Nanobody mutations at an interface with bacterial chorismate mutase

The starting design is a 125-residue nanobody (VHH) that sits across helix, strand and loop residues of a bacterial chorismate mutase, using its CDRs and part of its framework. All structures and binding effects described here are computed, and none is measured.

Target sequence: MASLIEVDMRVRGIRGAISAAENTRESILEATRELLQAILDANQITEFDDIVSAVFTTSPDLTACFPAEAARGLGMNEVPLLCASEIAVPNSLPSCIRVLFHVNTTKSQKEIRHIYLGEAARLRPDMTSAQ

Starting nanobody: QVQLQESGGGLVQAGGSLRLSCAASGHTFRIIYMGWFRQAPGKEREFVGAIFMKTGRTSYADSVKDRFTISRDNAKNTVYLEMNNLKPEDTAVYYCAALAVEDSDRKYRGGEYYWGQGTQVTVSS

Predicted complex (target, then binder):
Amino acid sequence: MASLIEVDMRVRGIRGAISAAENTRESILEATRELLQAILDANQITEFDDIVSAVFTTSPDLTACFPAEAARGLGMNEVPLLCASEIAVPNSLPSCIRVLFHVNTTKSQKEIRHIYLGEAARLRPDMTSAQ
Amino acid sequence: QVQLQESGGGLVQAGGSLRLSCAASGHTFRIIYMGWFRQAPGKEREFVGAIFMKTGRTSYADSVKDRFTISRDNAKNTVYLEMNNLKPEDTAVYYCAALAVEDSDRKYRGGEYYWGQGTQVTVSS
């Protein structure tokens, strides 16, 4: 029966951010890979076919490689990926890699887990208090 | 659901060492990423360091790199912060934080960080 159950799939955005240790290929790819693995794990994404697209940005001080290479390294070979430089707002977080995923999922907006790691954890509004 | 408990804080002379522990407990959970933040009086909370629980890879803020070491015990859901060559500017309340996933309920909201109550570290000159 497919009581359309076929699932009520919707496109949801998933945001993430992490800091790289330094502006090198190795540091950017390692940080990006860890961010991506945390996003996939926290959101139970097991099929790359469910990922519609991902957009990466780096703060202007990270120029050594495309963070999207880490996604290819995880096997996202058919996922459309785009890398860009983030707007250089004064006093914004340096050495920061950001990603916006678009995924097909049955999860509601509230069930999506946005992932902020390392120094980028300050980008979450609720990280200003332990209480 | 997930609860974090820090221990090991205290008073130490500059140049000394301390070891902090943070144990996670709760019902049906898995930790992805766990670490330490600190907050000195009148300052914003800042990142100290963290560890990915599956791989053991660590990262540290520049101010503590080479002096602090994070390790983990996956069987106990515990992380440790070894602090060496302590300086007066390391004085702060140290908070444990964890990014965790709970399997028994689908109540997900962006990036579930759980926080401990904090433990005071005071470094005298």
């Amino acid at each position: 029966m497919a009581s359309l159950i076929e699932v009520d799939m919707r496109v949801r955005g998933i945001r993430g951010a992490i800091s790289a240790a330094e502006n090198t290929r190795e540091s950017i790819l390692e940080a990006t890979r860890e961010l991506l693995q945390a996003i996939l794990d926290a959101n139970q994404i097991t099929e790359f076919d469910d990922i519609v697209s991902a957009v990466f940005t780096t703060s202007p001080d990270l120029t050594a490689c495309f963070p999207a290479e880490a996604a290819r390294g995880l096997g996202m070979n058919e996922v459309p990926l785009l890398c860009a430089s983030e707007i250089a707002v004064p006093n914004s977080l340096p050495s920061c890699i950001r990603v916006l995923f678009h995924v097909n999922t049955t999860k509601s907006q509230k069930e999506i887990r946005h992932i902020y790691l390392g120094e980028a954890a300050r980008l979450r509004p609720d990280m200003t208090s332990a209480q | 659901q997930v609860q974090l408990q820090e221990s090991g804080g205290g008073l130490v002379q500059a140049g000394g060492s301390l070891r902090l522990s943070c144990a996670a407990s709760g019902h049906t959970f898995r930790i992805i990423y766990m670490g330490w933040f600190r907050q000195a009086p009148g300052k914003e909370r800042e990142f100290v360091g963290a560890i990915f629980m599956k791989t053991g890879r660590t990262s540290y803020a520049d101010s503590v790199k080479d002096r602090f070491t994070i390790s983990r015990d996956n069987a106990k859901n515990t992380v440790y912060l070894e602090m060496n060559n302590l300086k007066p500017e390391d004085t702060a309340v140290y908070y444990c934080a964890a990014l965790a996933v709970e399997d028994s309920d689908r109540k997900y909201r962006g990036g579930e960080y759980y926080w401990g109550q904090g433990t005071q570290v005071t470094v005298s000159s």

Numbering is sequential along each chain, with no antibody scheme applied. Target residues are labelled as such, and all others belong to the nanobody.

In CDR1, R30 forms a salt bridge with target D41, I32 rests on target A38, D41 and A42, and Y33 lies against target L117 while hydrogen-bonding to the backbone of target G118. In CDR2, F52 touches target E34 and L117, and R57 pairs with target E30 and E34. CDR3 follows the target from E111 to Y116 and reaches its R124. Framework F37, F47 and W115 cover target G118, E119, A121 and M127 between them. Each mutant is built on and compared with the baseline, the best design so far.

Mutant 1. R57E reverses the CDR2 charge that pairs with target E30 and E34, and V101I enlarges a CDR3 residue that grazes target A42. The pair is computed to be strongly unfavorable, and no reliable pose emerges. A carboxylate facing the target's glutamates would plausibly be repelled, although V101I may contribute too.

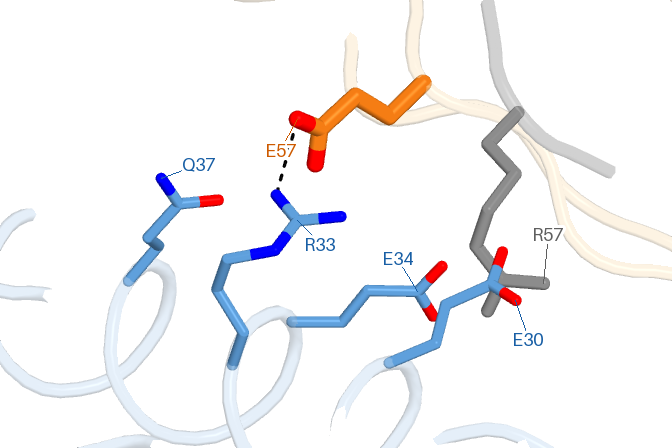
R57E near target E30, R33, E34 and Q37, with the old side chain gray, the new one orange and target residues blue. The close-ups each come from a single predicted structure, whose polar contacts are dashed; a bond that most other predictions lack is treated as absent in the text.

Mutant 2. Y33A removes the CDR1 ring that meets target L117 and G118, while R106W changes a CDR3 residue with no lasting contact. The computed effect is strongly unfavorable, leaving the nanobody's placement uncertain. Alanine can supply neither the ring's surface nor a side-chain hydrogen bond, a likely cost that cannot be separated from the added tryptophan.

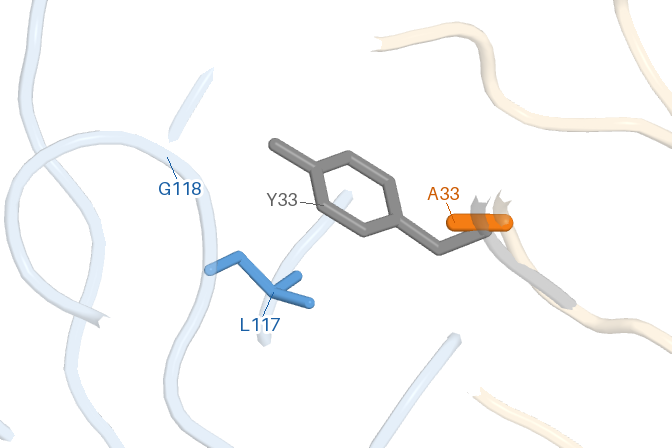
Y33A beside target L117 and G118, with the mutant superposed on the baseline pose.

Mutant 3. Both mutations fall in CDR3. G110P replaces a glycine that brushes target R113, and Y113F takes the hydroxyl from a tyrosine that hydrogen-bonds to the backbone of target Y116 and touches target R124. Together they are computed to be favorable and enter the baseline. P110 nestles against target E111 and R113, F113 meets target L117, and G111 gains a backbone hydrogen bond to target R113. Proline may stiffen the loop in a useful shape, but neither mutation is tested alone.

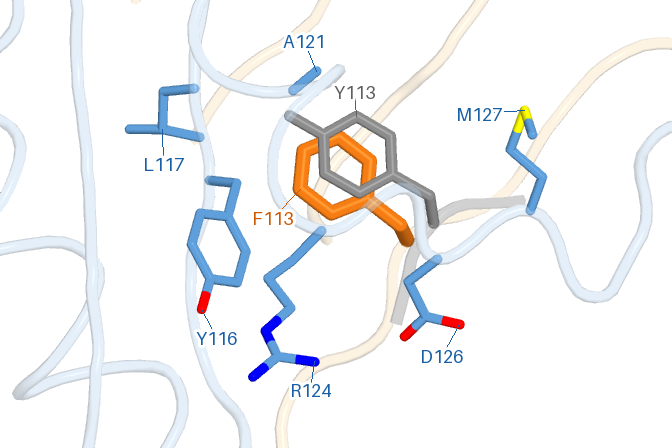
Y113F among target Y116, L117, A121, R124, D126 and M127.

Mutant 4. In CDR2, F52M replaces the ring lying on target E34 and L117, and T55A trims a threonine at the edge of target E34. This combination is computed to be strongly unfavorable. M52 keeps the glutamate contact but loses the leucine, and A55 makes no consistent contact. The lost hydrophobic packing is a possible cause, with the share of T55A unknown.

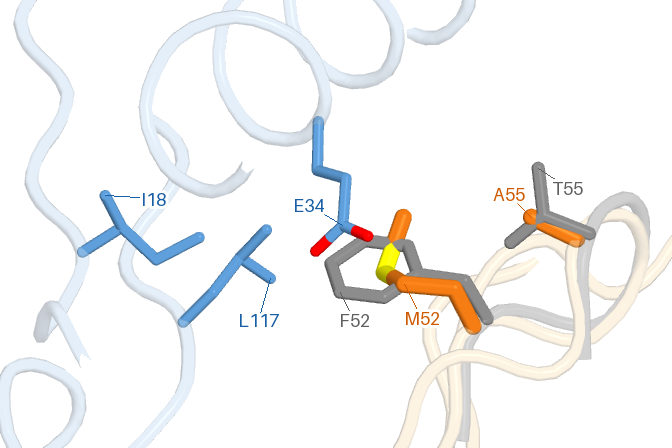
F52M and T55A with target I18, E34 and L117.

Mutant 5. F52Y alone adds a hydroxyl to the same ring on target E34 and L117. The mutation is computed to be unfavorable. Y52 still touches target E34 and now hydrogen-bonds to target Q37, but it gives up target L117, as methionine did. This suggests that the nonpolar contact is worth more here than the new hydrogen bond.

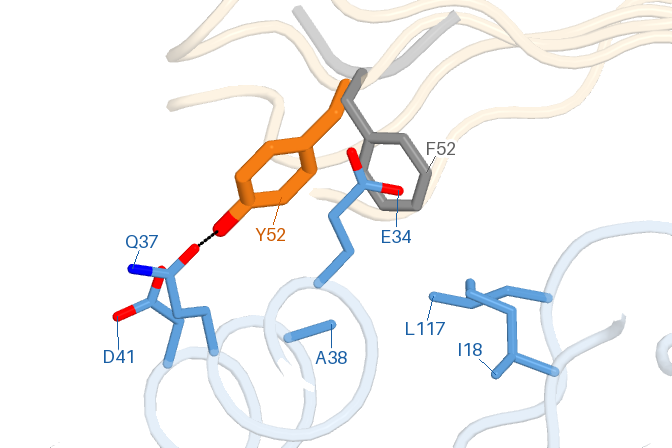
F52Y among target I18, E34, Q37, A38, D41 and L117.

Mutant 6. R30G removes the CDR1 salt bridge to target D41, and Y33R puts a charge in place of the ring on target L117 and G118. The result is computed to be strongly unfavorable, with no dependable binding geometry. Arginine is probably a poor partner for the leucine surface, though the missing salt bridge could also matter.

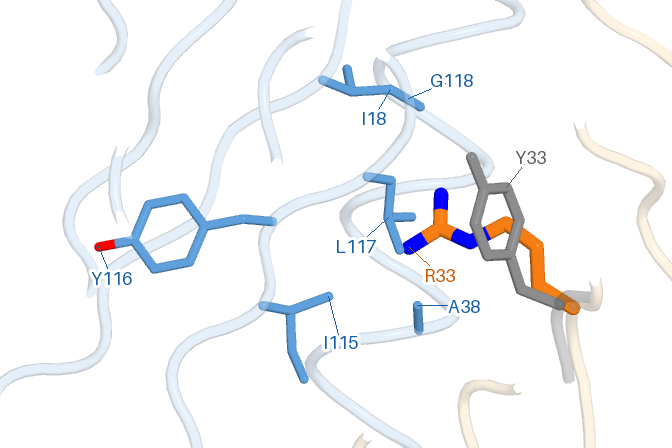
Y33R near target I18, A38 and I115 to G118, with the mutant superposed on the baseline pose.

Mutant 7. R57I exchanges the arginine paired with target E30 and E34 for a branched hydrophobe. On this baseline, it is computed to be strongly unfavorable. I57 still touches those glutamates but cannot form salt bridges, the pose shifts, and framework W115 leaves target M127. The charge pairing seems to help hold this version of the nanobody in place.

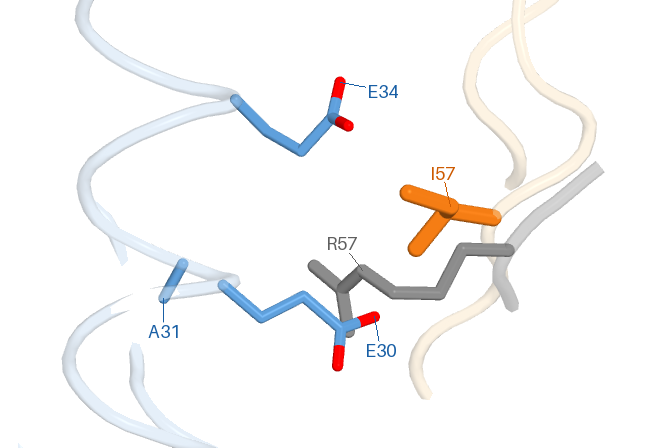
R57I beside target E30, A31 and E34.

Mutant 8. R57Y offers target E30 and E34 an aromatic ring in place of arginine. G111Y adds another in CDR3, where glycine makes backbone hydrogen bonds to target A42 and R113. The computed outcome is strongly unfavorable, and the model finds no convincing pose. The salt bridges are necessarily lost, and a bulky residue at 111 may also obstruct the close backbone approach.

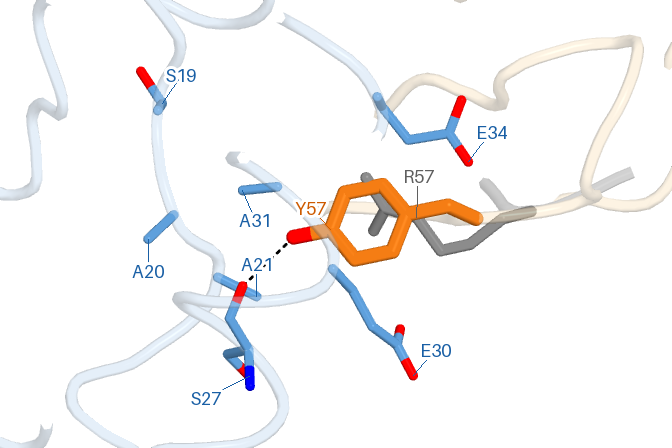
R57Y near target S19, A20, A21, S27, E30, A31 and E34.

Mutant 9. Y33I replaces the tyrosine on target L117 and G118, and P110I replaces the proline against target E111 and R113. These mutations are computed to be strongly unfavorable, again without a trustworthy pose. Isoleucine is hydrophobic but provides neither tyrosine's hydroxyl nor proline's backbone restraint, and either loss could be responsible.

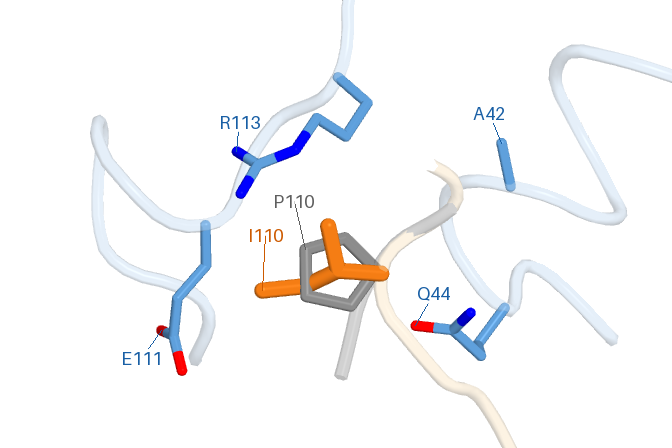
P110I near target A42, Q44, E111 and R113, with the mutant superposed on the baseline pose.

Mutant 10. Y108E puts an acid in CDR3 where tyrosine now only skims target K107 and E111. It is computed to be favorable and is carried forward. E108 rests against target Q44, although it also comes near the like-charged target D41, and R57 now lies close to target R33. A polar side chain may suit this loop edge, but the contacts do not clearly explain the gain.

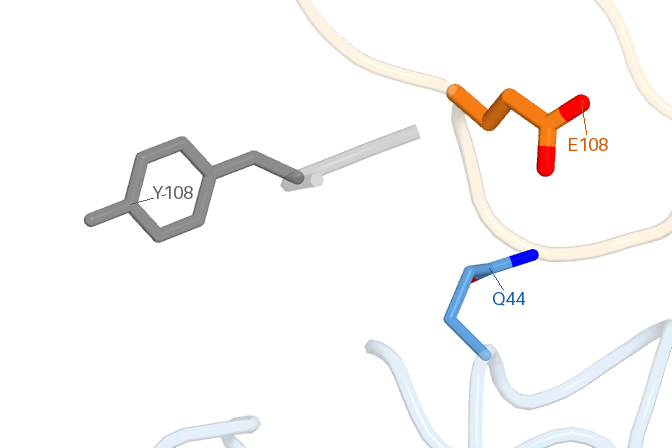
Y108E beside target Q44, with the previous nanobody superposed on the mutant's pose.

Mutant 11. M53W in CDR2 and R106G in CDR3 both change residues that make no sustained contact with the target. The pair is computed to be favorable and joins the baseline. Neither new residue engages the target, but T55 gains a hydrogen bond to target E34, and E108 no longer sits near target D41. The benefit is probably indirect, perhaps through loop shape, and cannot be assigned to either mutation.

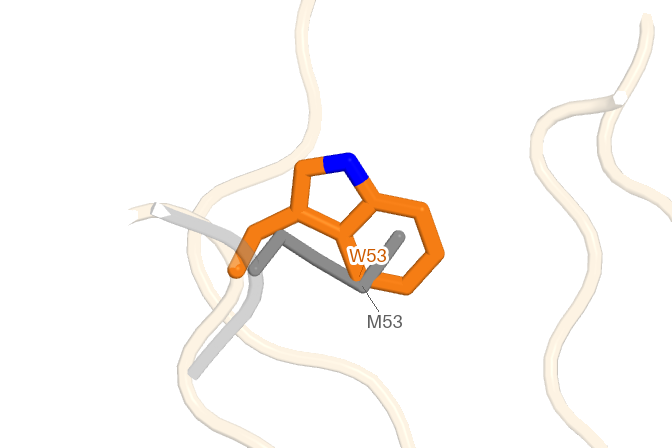
M53W, with no target residue close enough to be drawn.

Mutant 12. R57I returns on the updated baseline, where the arginine pairs with target E30 and E34 but also lies near the positive target R33. This time it is computed to be about neutral, and the baseline is unchanged. I57 touches the same glutamates, and F52 picks up target I18. The mutations adopted since mutant 7 may have made the pose less dependent on the salt bridges, or repulsion from target R33 may now offset them.

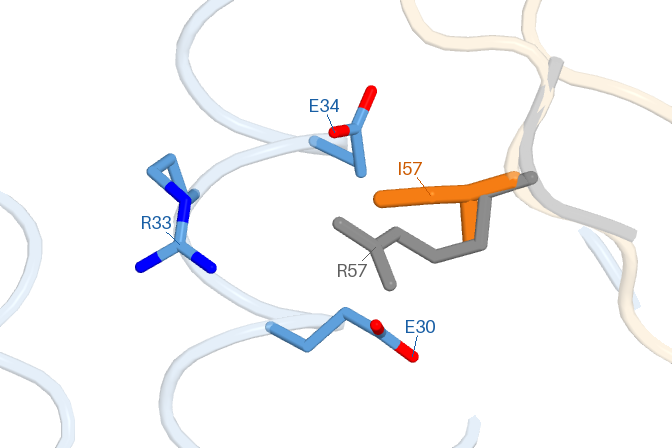
R57I beside target E30, R33 and E34.

Mutant 13. L99N makes the CDR3 residue on target I115 polar, and F113R puts a charge where the ring lightly touches target Y116 and L117. The computed effect is strongly unfavorable. The nanobody adopts a different pose, in which N99 hydrogen-bonds to target Q37 and R113 forms a salt bridge with target D41. These polar contacts apparently fail to replace the nonpolar fit along the target's strand, though the two mutations are not separated.

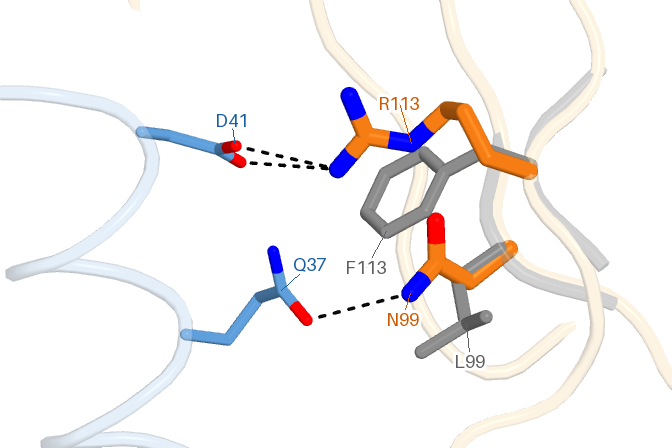
F113R and L99N with target Q37 and D41, with the previous nanobody superposed on the mutant's pose.

Mutant 14. R57G removes the whole side chain that pairs with target E30 and E34 and lies near target R33. The change is computed to be essentially neutral and is not kept. G57 has no persistent contact, and F52 again reaches target I18. Together with mutant 12, this suggests that the arginine has become dispensable on this baseline.

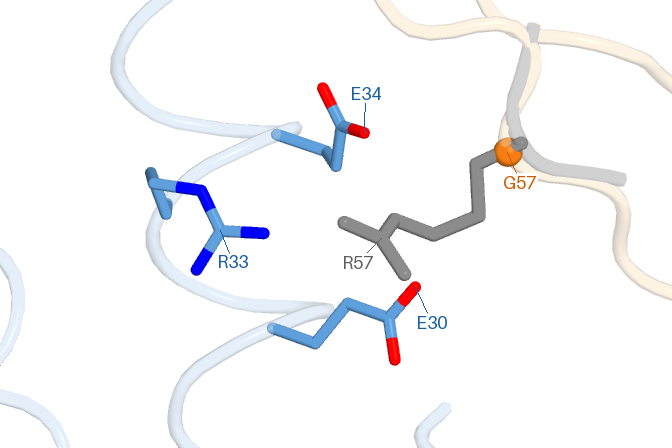
R57G near target E30, R33 and E34.

Mutant 15. I32L moves the branch point of the CDR1 side chain resting on target A38, D41 and A42. It is computed to be roughly neutral, so isoleucine stays. L32 keeps target D41 and A42 while losing target A38, which suggests that this helix surface tolerates some variation in aliphatic shape.

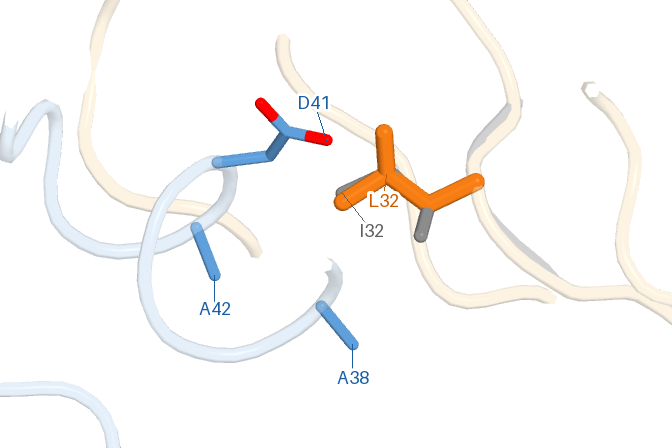
I32L against target A38, D41 and A42.

The best design overall is mutant 11, which carries M53W, R106G, Y108E, G110P and Y113F. Its predicted binding is much more favorable than that of the starting design, and its interface is modelled with confidence.

Final nanobody: QVQLQESGGGLVQAGGSLRLSCAASGHTFRIIYMGWFRQAPGKEREFVGAIFWKTGRTSYADSVKDRFTISRDNAKNTVYLEMNNLKPEDTAVYYCAALAVEDSDGKERPGEFYWGQGTQVTVSS

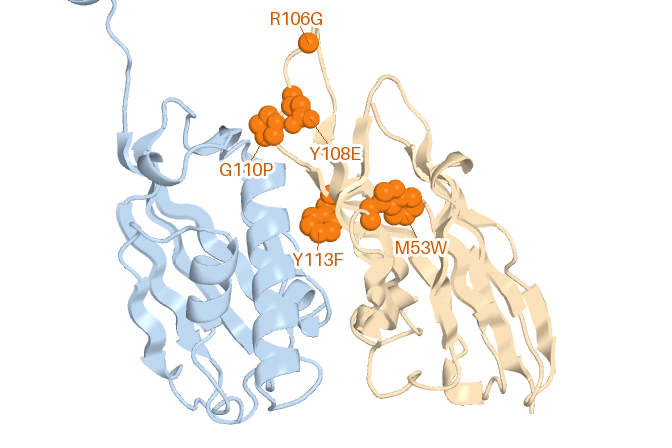
The final complex, with the target pale blue, the nanobody pale orange and side chains that differ from the start as orange spheres.

The predictions favor nonpolar cover over the target's strand at I115 and L117, supplied by L99, Y33 and F52. The preference for F52 is the most directly supported, since adding a hydroxyl alone is unfavorable. Y33 also hydrogen-bonds to the backbone of target G118, and every mutant replacing it fares badly, though always alongside a second mutation. Isoleucine or leucine serves at 32 against the target's helix. Framework F37 and F47, never mutated, cover target A121, G118 and E119.

In CDR3, the predictions favor glutamate at 108 beside target Q44 and a loop that lies close to the target. The R109 backbone bonds to target Q44, P110 fits against target E111 and R113, the G111 backbone bonds to target A42 and R113, and E112 forms a salt bridge with target R113. At the target's acidic E30 and E34, T55 supplies a hydrogen bond to the latter, while R57 matters on an earlier baseline but can give way to isoleucine or glycine on the final one.

With the caveat that these come from paired mutations, the predictions argue against an acid at 57, bulk at 111, and polar or charged residues at 99 and 113. New hydrogen bonds or salt bridges are not expected to compensate for losing the nonpolar contacts around target I115 and L117.